A nanobody against a Thalassospira PepSY domain

The nanobody covers a helix and the neighbouring strands of a PepSY domain-containing protein from Thalassospira. The helix presents glutamates, the strands carry several lysines, and a tryptophan and a tyrosine lie to one side. All structures and outcomes here are computed by a model, so they are plausible but have not been measured.

Target sequence: MLKILAAVVALSTYGFLPTLASAEEVSCNAPKDQWQKPEALQTMLEAKGWKVKRIKTEDGCYEVYALDDKGERVETFFDPASLEAVNKKDGD

Starting nanobody: QVQLVESGGGVVQPGRSLRLSCAASGSTSSINIMGWYRQAPGKQRELVASITIKLGITNYADSVKGRFTISRDNSKNTMYLQMNSLKPEDTAVYYCYALAQVSSSGYEIEFEDYWGQGTQVTVSS

Structure prediction before any mutation:
Amino acid sequence: MLKILAAVVALSTYGFLPTLASAEEVSCNAPKDQWQKPEALQTMLEAKGWKVKRIKTEDGCYEVYALDDKGERVETFFDPASLEAVNKKDGD
Amino acid sequence: QVQLVESGGGVVQPGRSLRLSCAASGSTSSINIMGWYRQAPGKQRELVASITIKLGITNYADSVKGRFTISRDNSKNTMYLQMNSLKPEDTAVYYCYALAQVSSSGYEIEFEDYWGQGTQVTVSS
């Protein structure tokens, strides 16, 4: 009984295959006992020259509405334990 | 509730100086940022300078950097803007501004803007 293995053909088209990279959506999942106070986030952002208008919670994250150091509106999500920005859409 | 009262505006010649003052009253312990905005006729209100209350971090518009200095008197709820080397382009109504905490609940904070009535600065030859 002969077994025939077909070789993989690499070439098929001139077009680009679209690479569908999913936007990395990161919800926050730090346990509440690891959360820093929202005042710590406020202070960190003020040190960067931001004017923090509101801090709320959304999807386990802090959601911050602010003006940046140039006075432009921003909407940014932060991990409540590490206070690092997460991959969320910025405000317009 | 925060009330802001400006003083020190006026008419000056180019190259001269003015010092604006802003006295805050009311719930002043809730203020986290103070600053100055200005609005020239037909233009949008723009930031001139701001200072954070706890850390004293300043931010300036590029057009005033090196000429204007924002400062605060720690013993009073008063903020100042020293305006040196004034130019005709600095002509505007200058507004004192404060950003103050109005609510805090668990892990959420809300702030509100407060504005003075404005003081006219006119730089003309």

Numbering is sequential along each chain, not an antibody scheme. The binder's CDR3 pairs its backbone with target Lys53 and Ile55, while CDR1 and CDR2 lie around target Glu46, Ala47 and Lys51. Each variant is made from and compared with the parent sequence, meaning the best design so far.

S50G, in CDR2, ranks about level with the parent sequence and is not kept. Binder Ser50 gives up its hydrogen bond to target Lys51, but binder Tyr37 forms one to the same lysine, which may compensate.

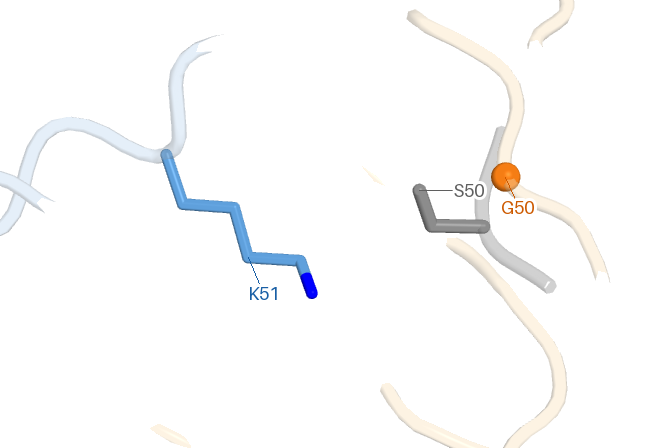
S50G beside target Lys51, with the old side chain gray, the new one orange and the target blue. In every panel, a dashed line is a polar contact in that particular model; the discussion ignores those that don't recur across predictions.

Y107W+F111V, both in CDR3, leaves predicted affinity about unchanged and is set aside. Like the tyrosine, Trp107 rests against target Lys32 and Trp35, but it trades Tyr62 for Lys37. Val111 holds target Lys53 but loses Gln42 and Val52. Binder Ile109 gains contact with target Gln42 and Ile55, perhaps offsetting that loss.

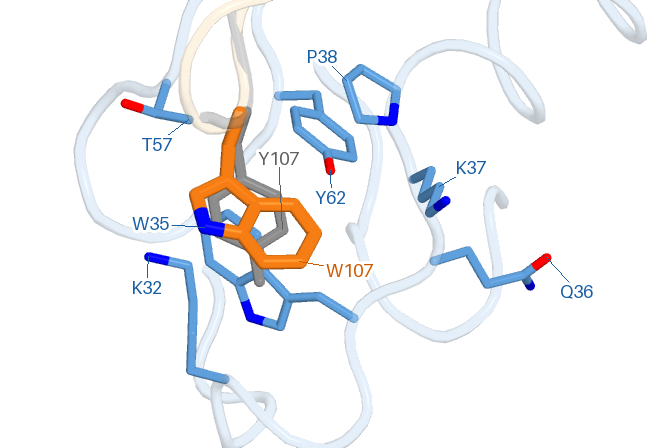
Y107W with target Lys32, Trp35, Lys37 and Tyr62.

Y107T is expected to reduce affinity. The tyrosine ring lies against target Lys32, Trp35 and Tyr62, and threonine is probably too short to span them, though the model cannot place this variant reliably.

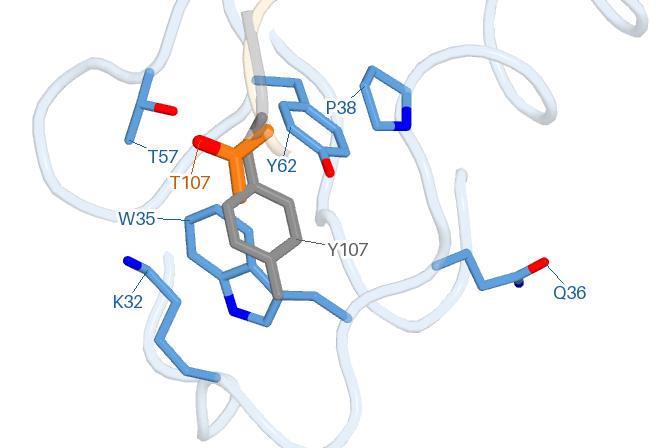
Y107T with target Lys32, Trp35 and Tyr62.

I33R, in CDR1, ranks lower. Binder Ile33 sits against target Glu46 and Lys51. A long, positive side chain may be unwelcome beside that lysine, but the modelled complex is too uncertain to tell.

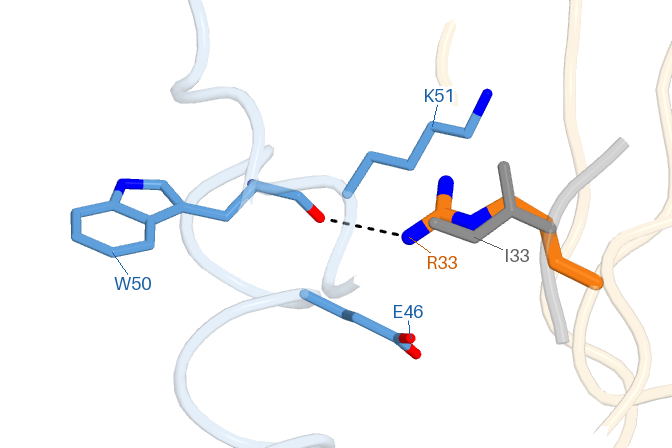
I33R with target Glu46, Trp50 and Lys51.

N32S+Y107F outperforms the starting design in silico and becomes the parent sequence. In CDR1, Ser32 only grazes target Gln42 and Glu46, as the asparagine does. Phe107 drops the tyrosine hydroxyl and keeps target Lys32, Trp35 and Tyr62. The contacts do not explain the gain, and this variant alone cannot assign it to either substitution.

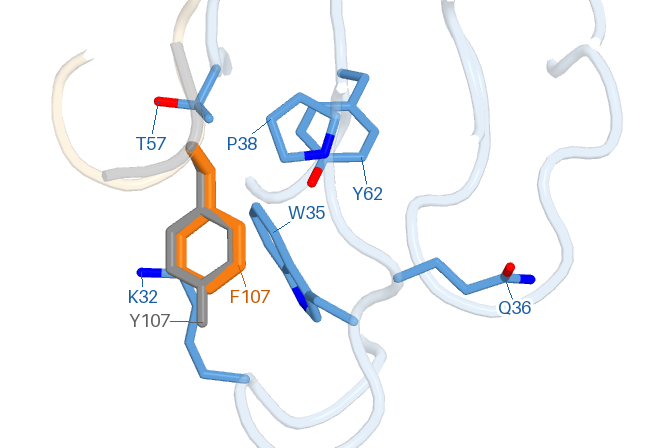
Y107F with target Lys32, Trp35 and Tyr62.

L55F+F107L ranks below the new parent sequence. In CDR2, Phe55 covers target Thr43 and Ala47 just as leucine does, whereas Leu107 retains only target Trp35. Losing the ring's reach to Lys32 and Tyr62 is the likelier cause, although the substitutions are not separated.

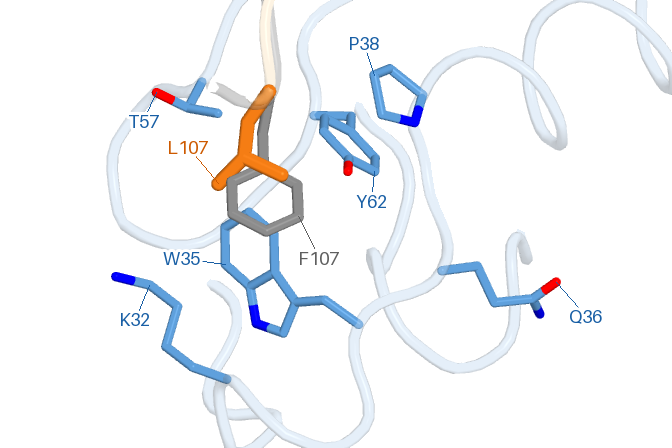
F107L with target Lys32, Trp35 and Tyr62.

I57V+F107D underperforms in silico. Val57 in CDR2 still meets target Ala47, but Asp107 exchanges the ring's packing for a backbone hydrogen bond to target Thr57. Elsewhere, binder Glu108 gains a salt bridge to target Arg54 and loses its bond to the Thr57 backbone, while CDR2 gains packing on target Glu46 and loses contacts at Thr43 and Ala47. The missing ring plausibly contributes, amid much other change.

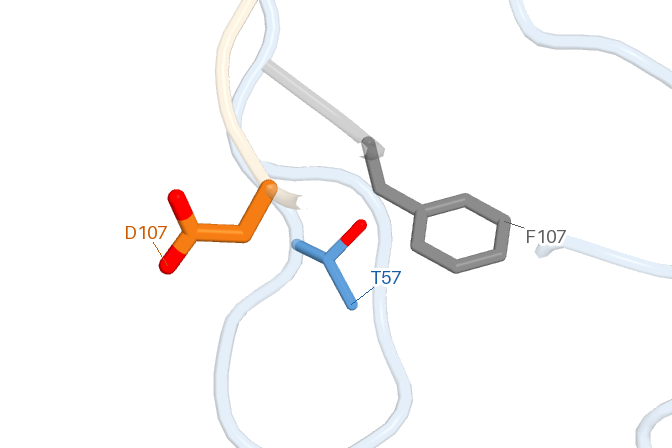
F107D near target Thr57, with the old binder laid onto the new pose.

Y97K+L99V, in CDR3, is expected to reduce affinity sharply. In the parent sequence both residues lie against target Lys51, and Leu99 also reaches Lys53. Lys97 instead forms a salt bridge with target Glu46, and Val99 hardly reaches the target. The binder shifts, gaining some contacts but loosening at target Lys51, Thr43 and Ala47. A new charge pair apparently cannot replace packing along the lysines' hydrocarbon stems.

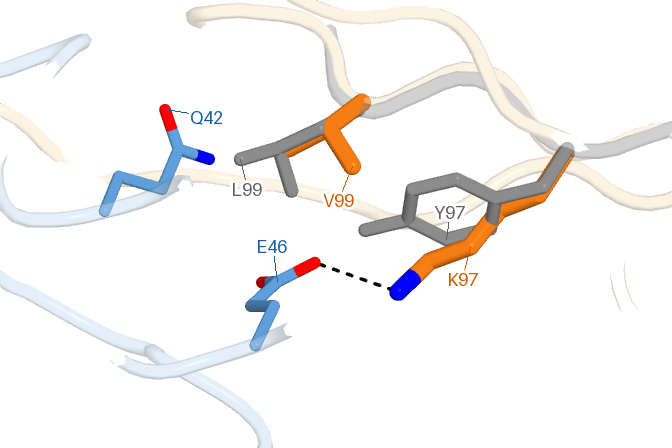
Y97K+L99V near target Gln42 and Glu46, with the old binder laid onto the new pose.

F107Y makes no appreciable difference to the ranking, so phenylalanine stays. Both rings contact target Lys32, Trp35 and Tyr62. The hydroxyl seems immaterial, which points to N32S as the source of the earlier gain.

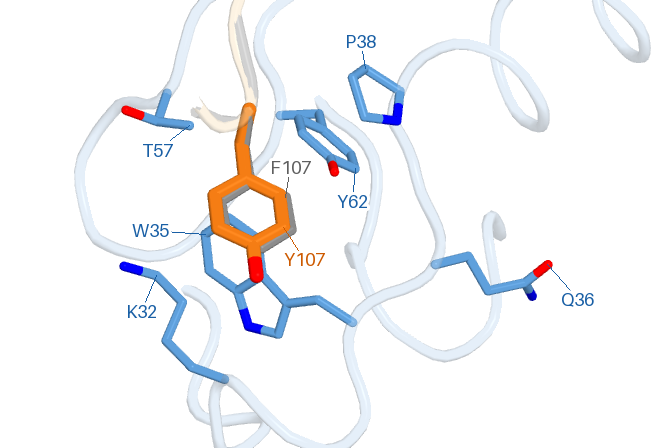
F107Y with target Lys32, Trp35 and Tyr62.

S32R+D113E ranks far lower. The parent sequence has Ser32 at the fringe of the interface and Asp113, in CDR3, in a salt bridge with target Lys53. Arginine could crowd the helix, or the longer glutamate could misplace the charge, but without a dependable structure both remain guesses.

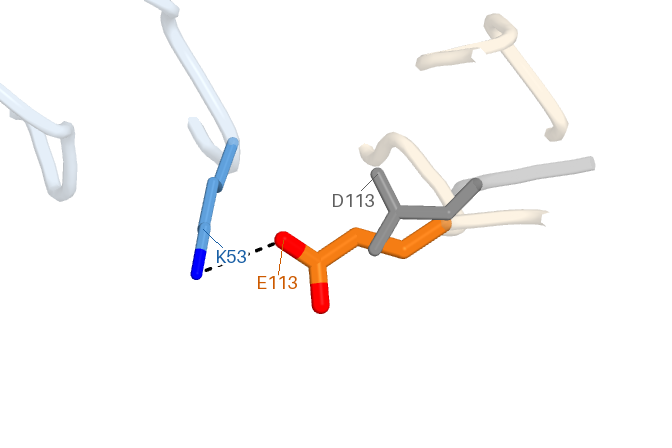
D113E beside target Lys53.

T52V, in CDR2, is expected to enhance affinity greatly and joins the parent sequence. Binder Thr52 by this stage only brushes target Glu46, whereas valine settles against it, and binder Leu55 now does too. Swapping a hydroxyl for a methyl preserves the shape and probably gives a better match to the glutamate's nonpolar stem.

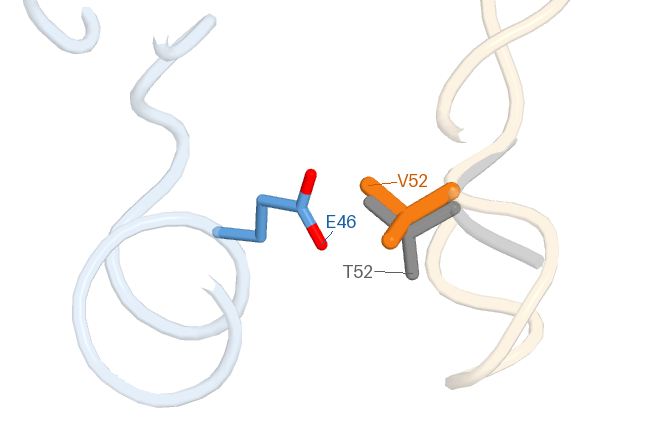
T52V beside target Glu46.

E108V, in CDR3, underperforms by a wide margin in silico. Binder Glu108 lies along target Lys56 and hydrogen bonds to both the backbone and side chain of Thr57. Valine keeps the packing but cannot make those bonds, which likely explains the drop, despite a new contact between binder Glu110 and target Arg54.

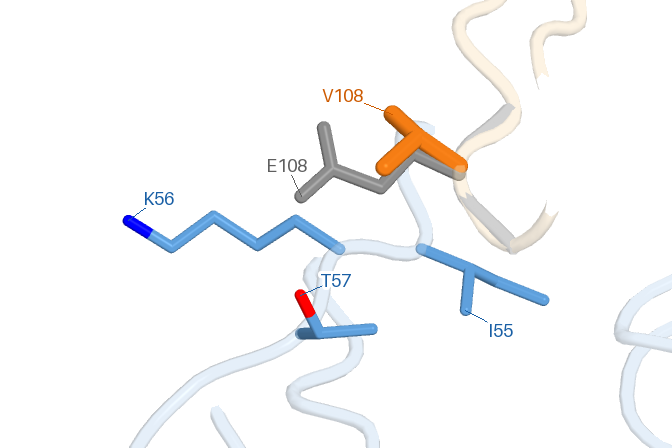
E108V with target Ile55, Lys56 and Thr57.

S32N, a return to the starting residue, ranks much lower. Asparagine now hydrogen bonds to target Gln42 and Glu46, which serine scarcely touches, so the contacts alone would suggest the opposite result. Perhaps these bonds do not repay the cost of stripping water from the polar groups.

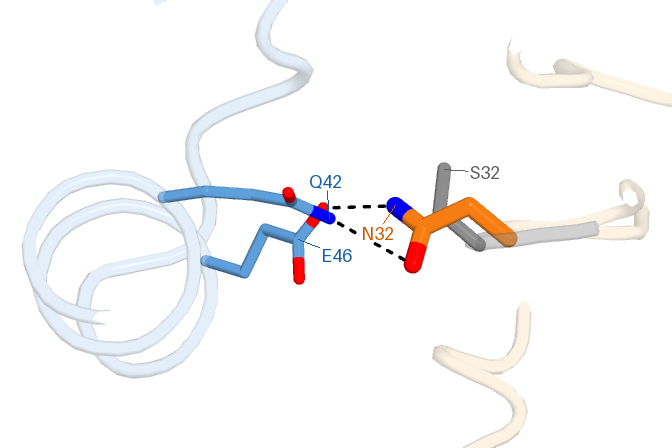
S32N with target Gln42 and Glu46.

With S32A, predicted affinity holds steady, and serine is retained. Alanine makes the same glancing approach to target Gln42 and Glu46, suggesting that small size matters here more than a hydroxyl.

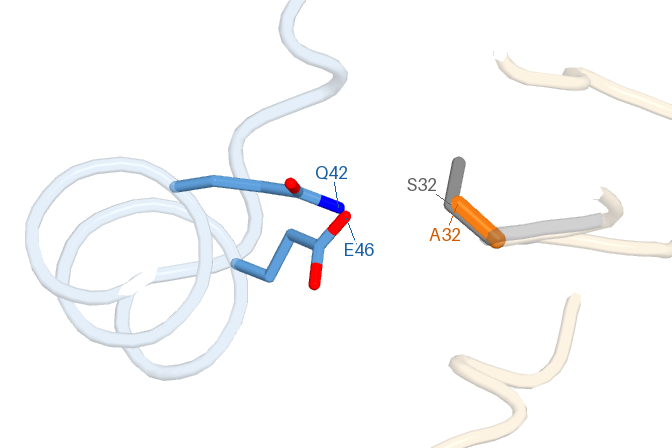
S32A with target Gln42 and Glu46.

F107Y+F111D is expected to reduce affinity severely. Tyr107 preserves the ring's contacts. Asp111 still holds target Lys53, but replaces packing against target Gln42 and Val52 with a hydrogen bond to Gln42, and brings its negative charge close to Glu46. That glutamate loses binder Leu55 and picks up Ser32 and Ile33. Since F107Y alone is neutral in the previous parent sequence, the aspartate is the probable cause.

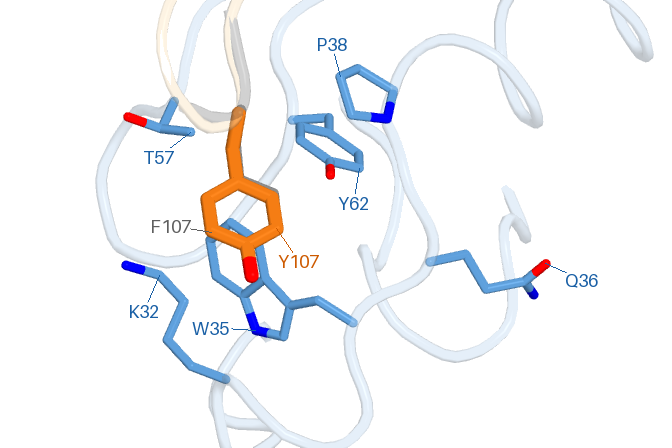
F107Y with target Lys32, Trp35 and Tyr62.

I109K, in CDR3, ranks on a par with the parent sequence and is not adopted. Lysine keeps the contact with target Pro38 and the backbone bond to Ile55. It turns packing against target Glu39 into a salt bridge, leans on Ile55 and hydrogen bonds to Gln42. Competition from water may cancel the value of these polar additions.

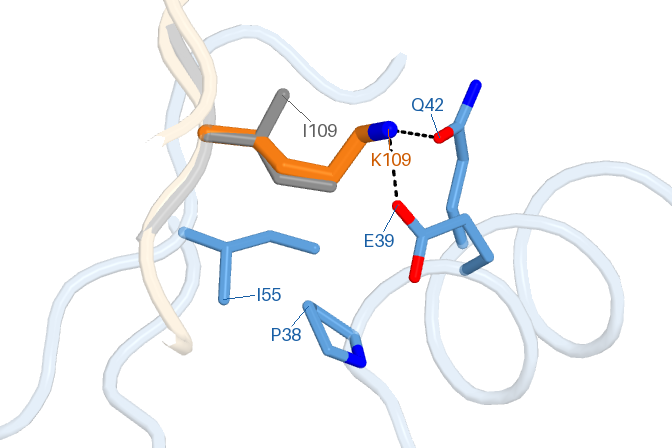
I109K with target Pro38, Glu39, Gln42 and Ile55.

I33L+I57E ranks lower. Leu33 loses the isoleucine's steady contact with target Lys51, although binder Tyr37 gains a hydrogen bond there. Glu57 gives up packing against target Ala47 and puts an acid near Glu46. Either substitution could be responsible.

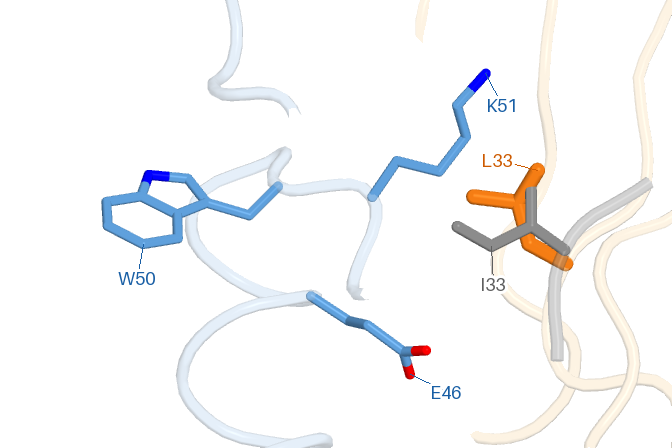
I33L with target Glu46, Trp50 and Lys51.

The best design overall is N32S+T52V+Y107F, which ranks far above the start and has a confidently predicted interface.

Final nanobody: QVQLVESGGGVVQPGRSLRLSCAASGSTSSISIMGWYRQAPGKQRELVASIVIKLGITNYADSVKGRFTISRDNSKNTMYLQMNSLKPEDTAVYYCYALAQVSSSGFEIEFEDYWGQGTQVTVSS

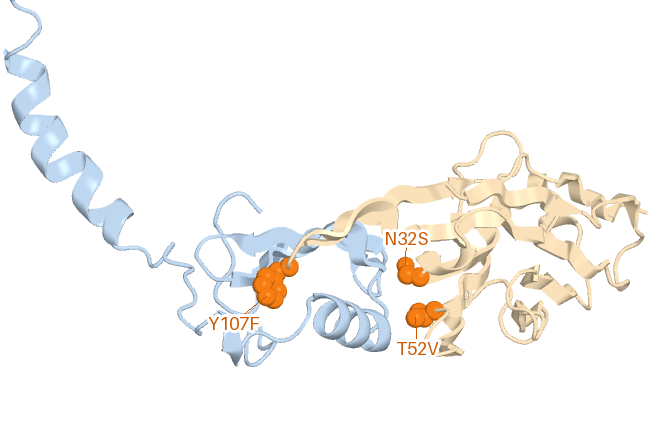
The final complex, with the target pale blue, the binder pale orange and the side chains of N32S+T52V+Y107F as orange spheres.

The predictions favor a CDR3 that pairs with the target strand through the backbones of binder residues 109 and 111. Around that pairing they favor an aromatic ring at 107 against target Lys32, Trp35 and Tyr62, and a glutamate at 108 to hydrogen bond with target Thr57. Position 111 suits a hydrophobic residue, while 109 accepts isoleucine or lysine. The best design also keeps binder Asp113 paired with target Lys53, though that bridge is never tested alone.

Facing the helix, the predictions favor serine or alanine at binder position 32 and valine at 52, with nonpolar Leu55 and Ile57 retained alongside. Binder Ile33, Tyr97 and Leu99, near target Lys51, appear best left alone. The changes to avoid are removing the ring at 107, losing the hydrogen bonds at 108, enlarging residue 32 and placing acids near target Glu46. On this surface, an extra hydrogen bond or salt bridge is no assurance of higher predicted affinity.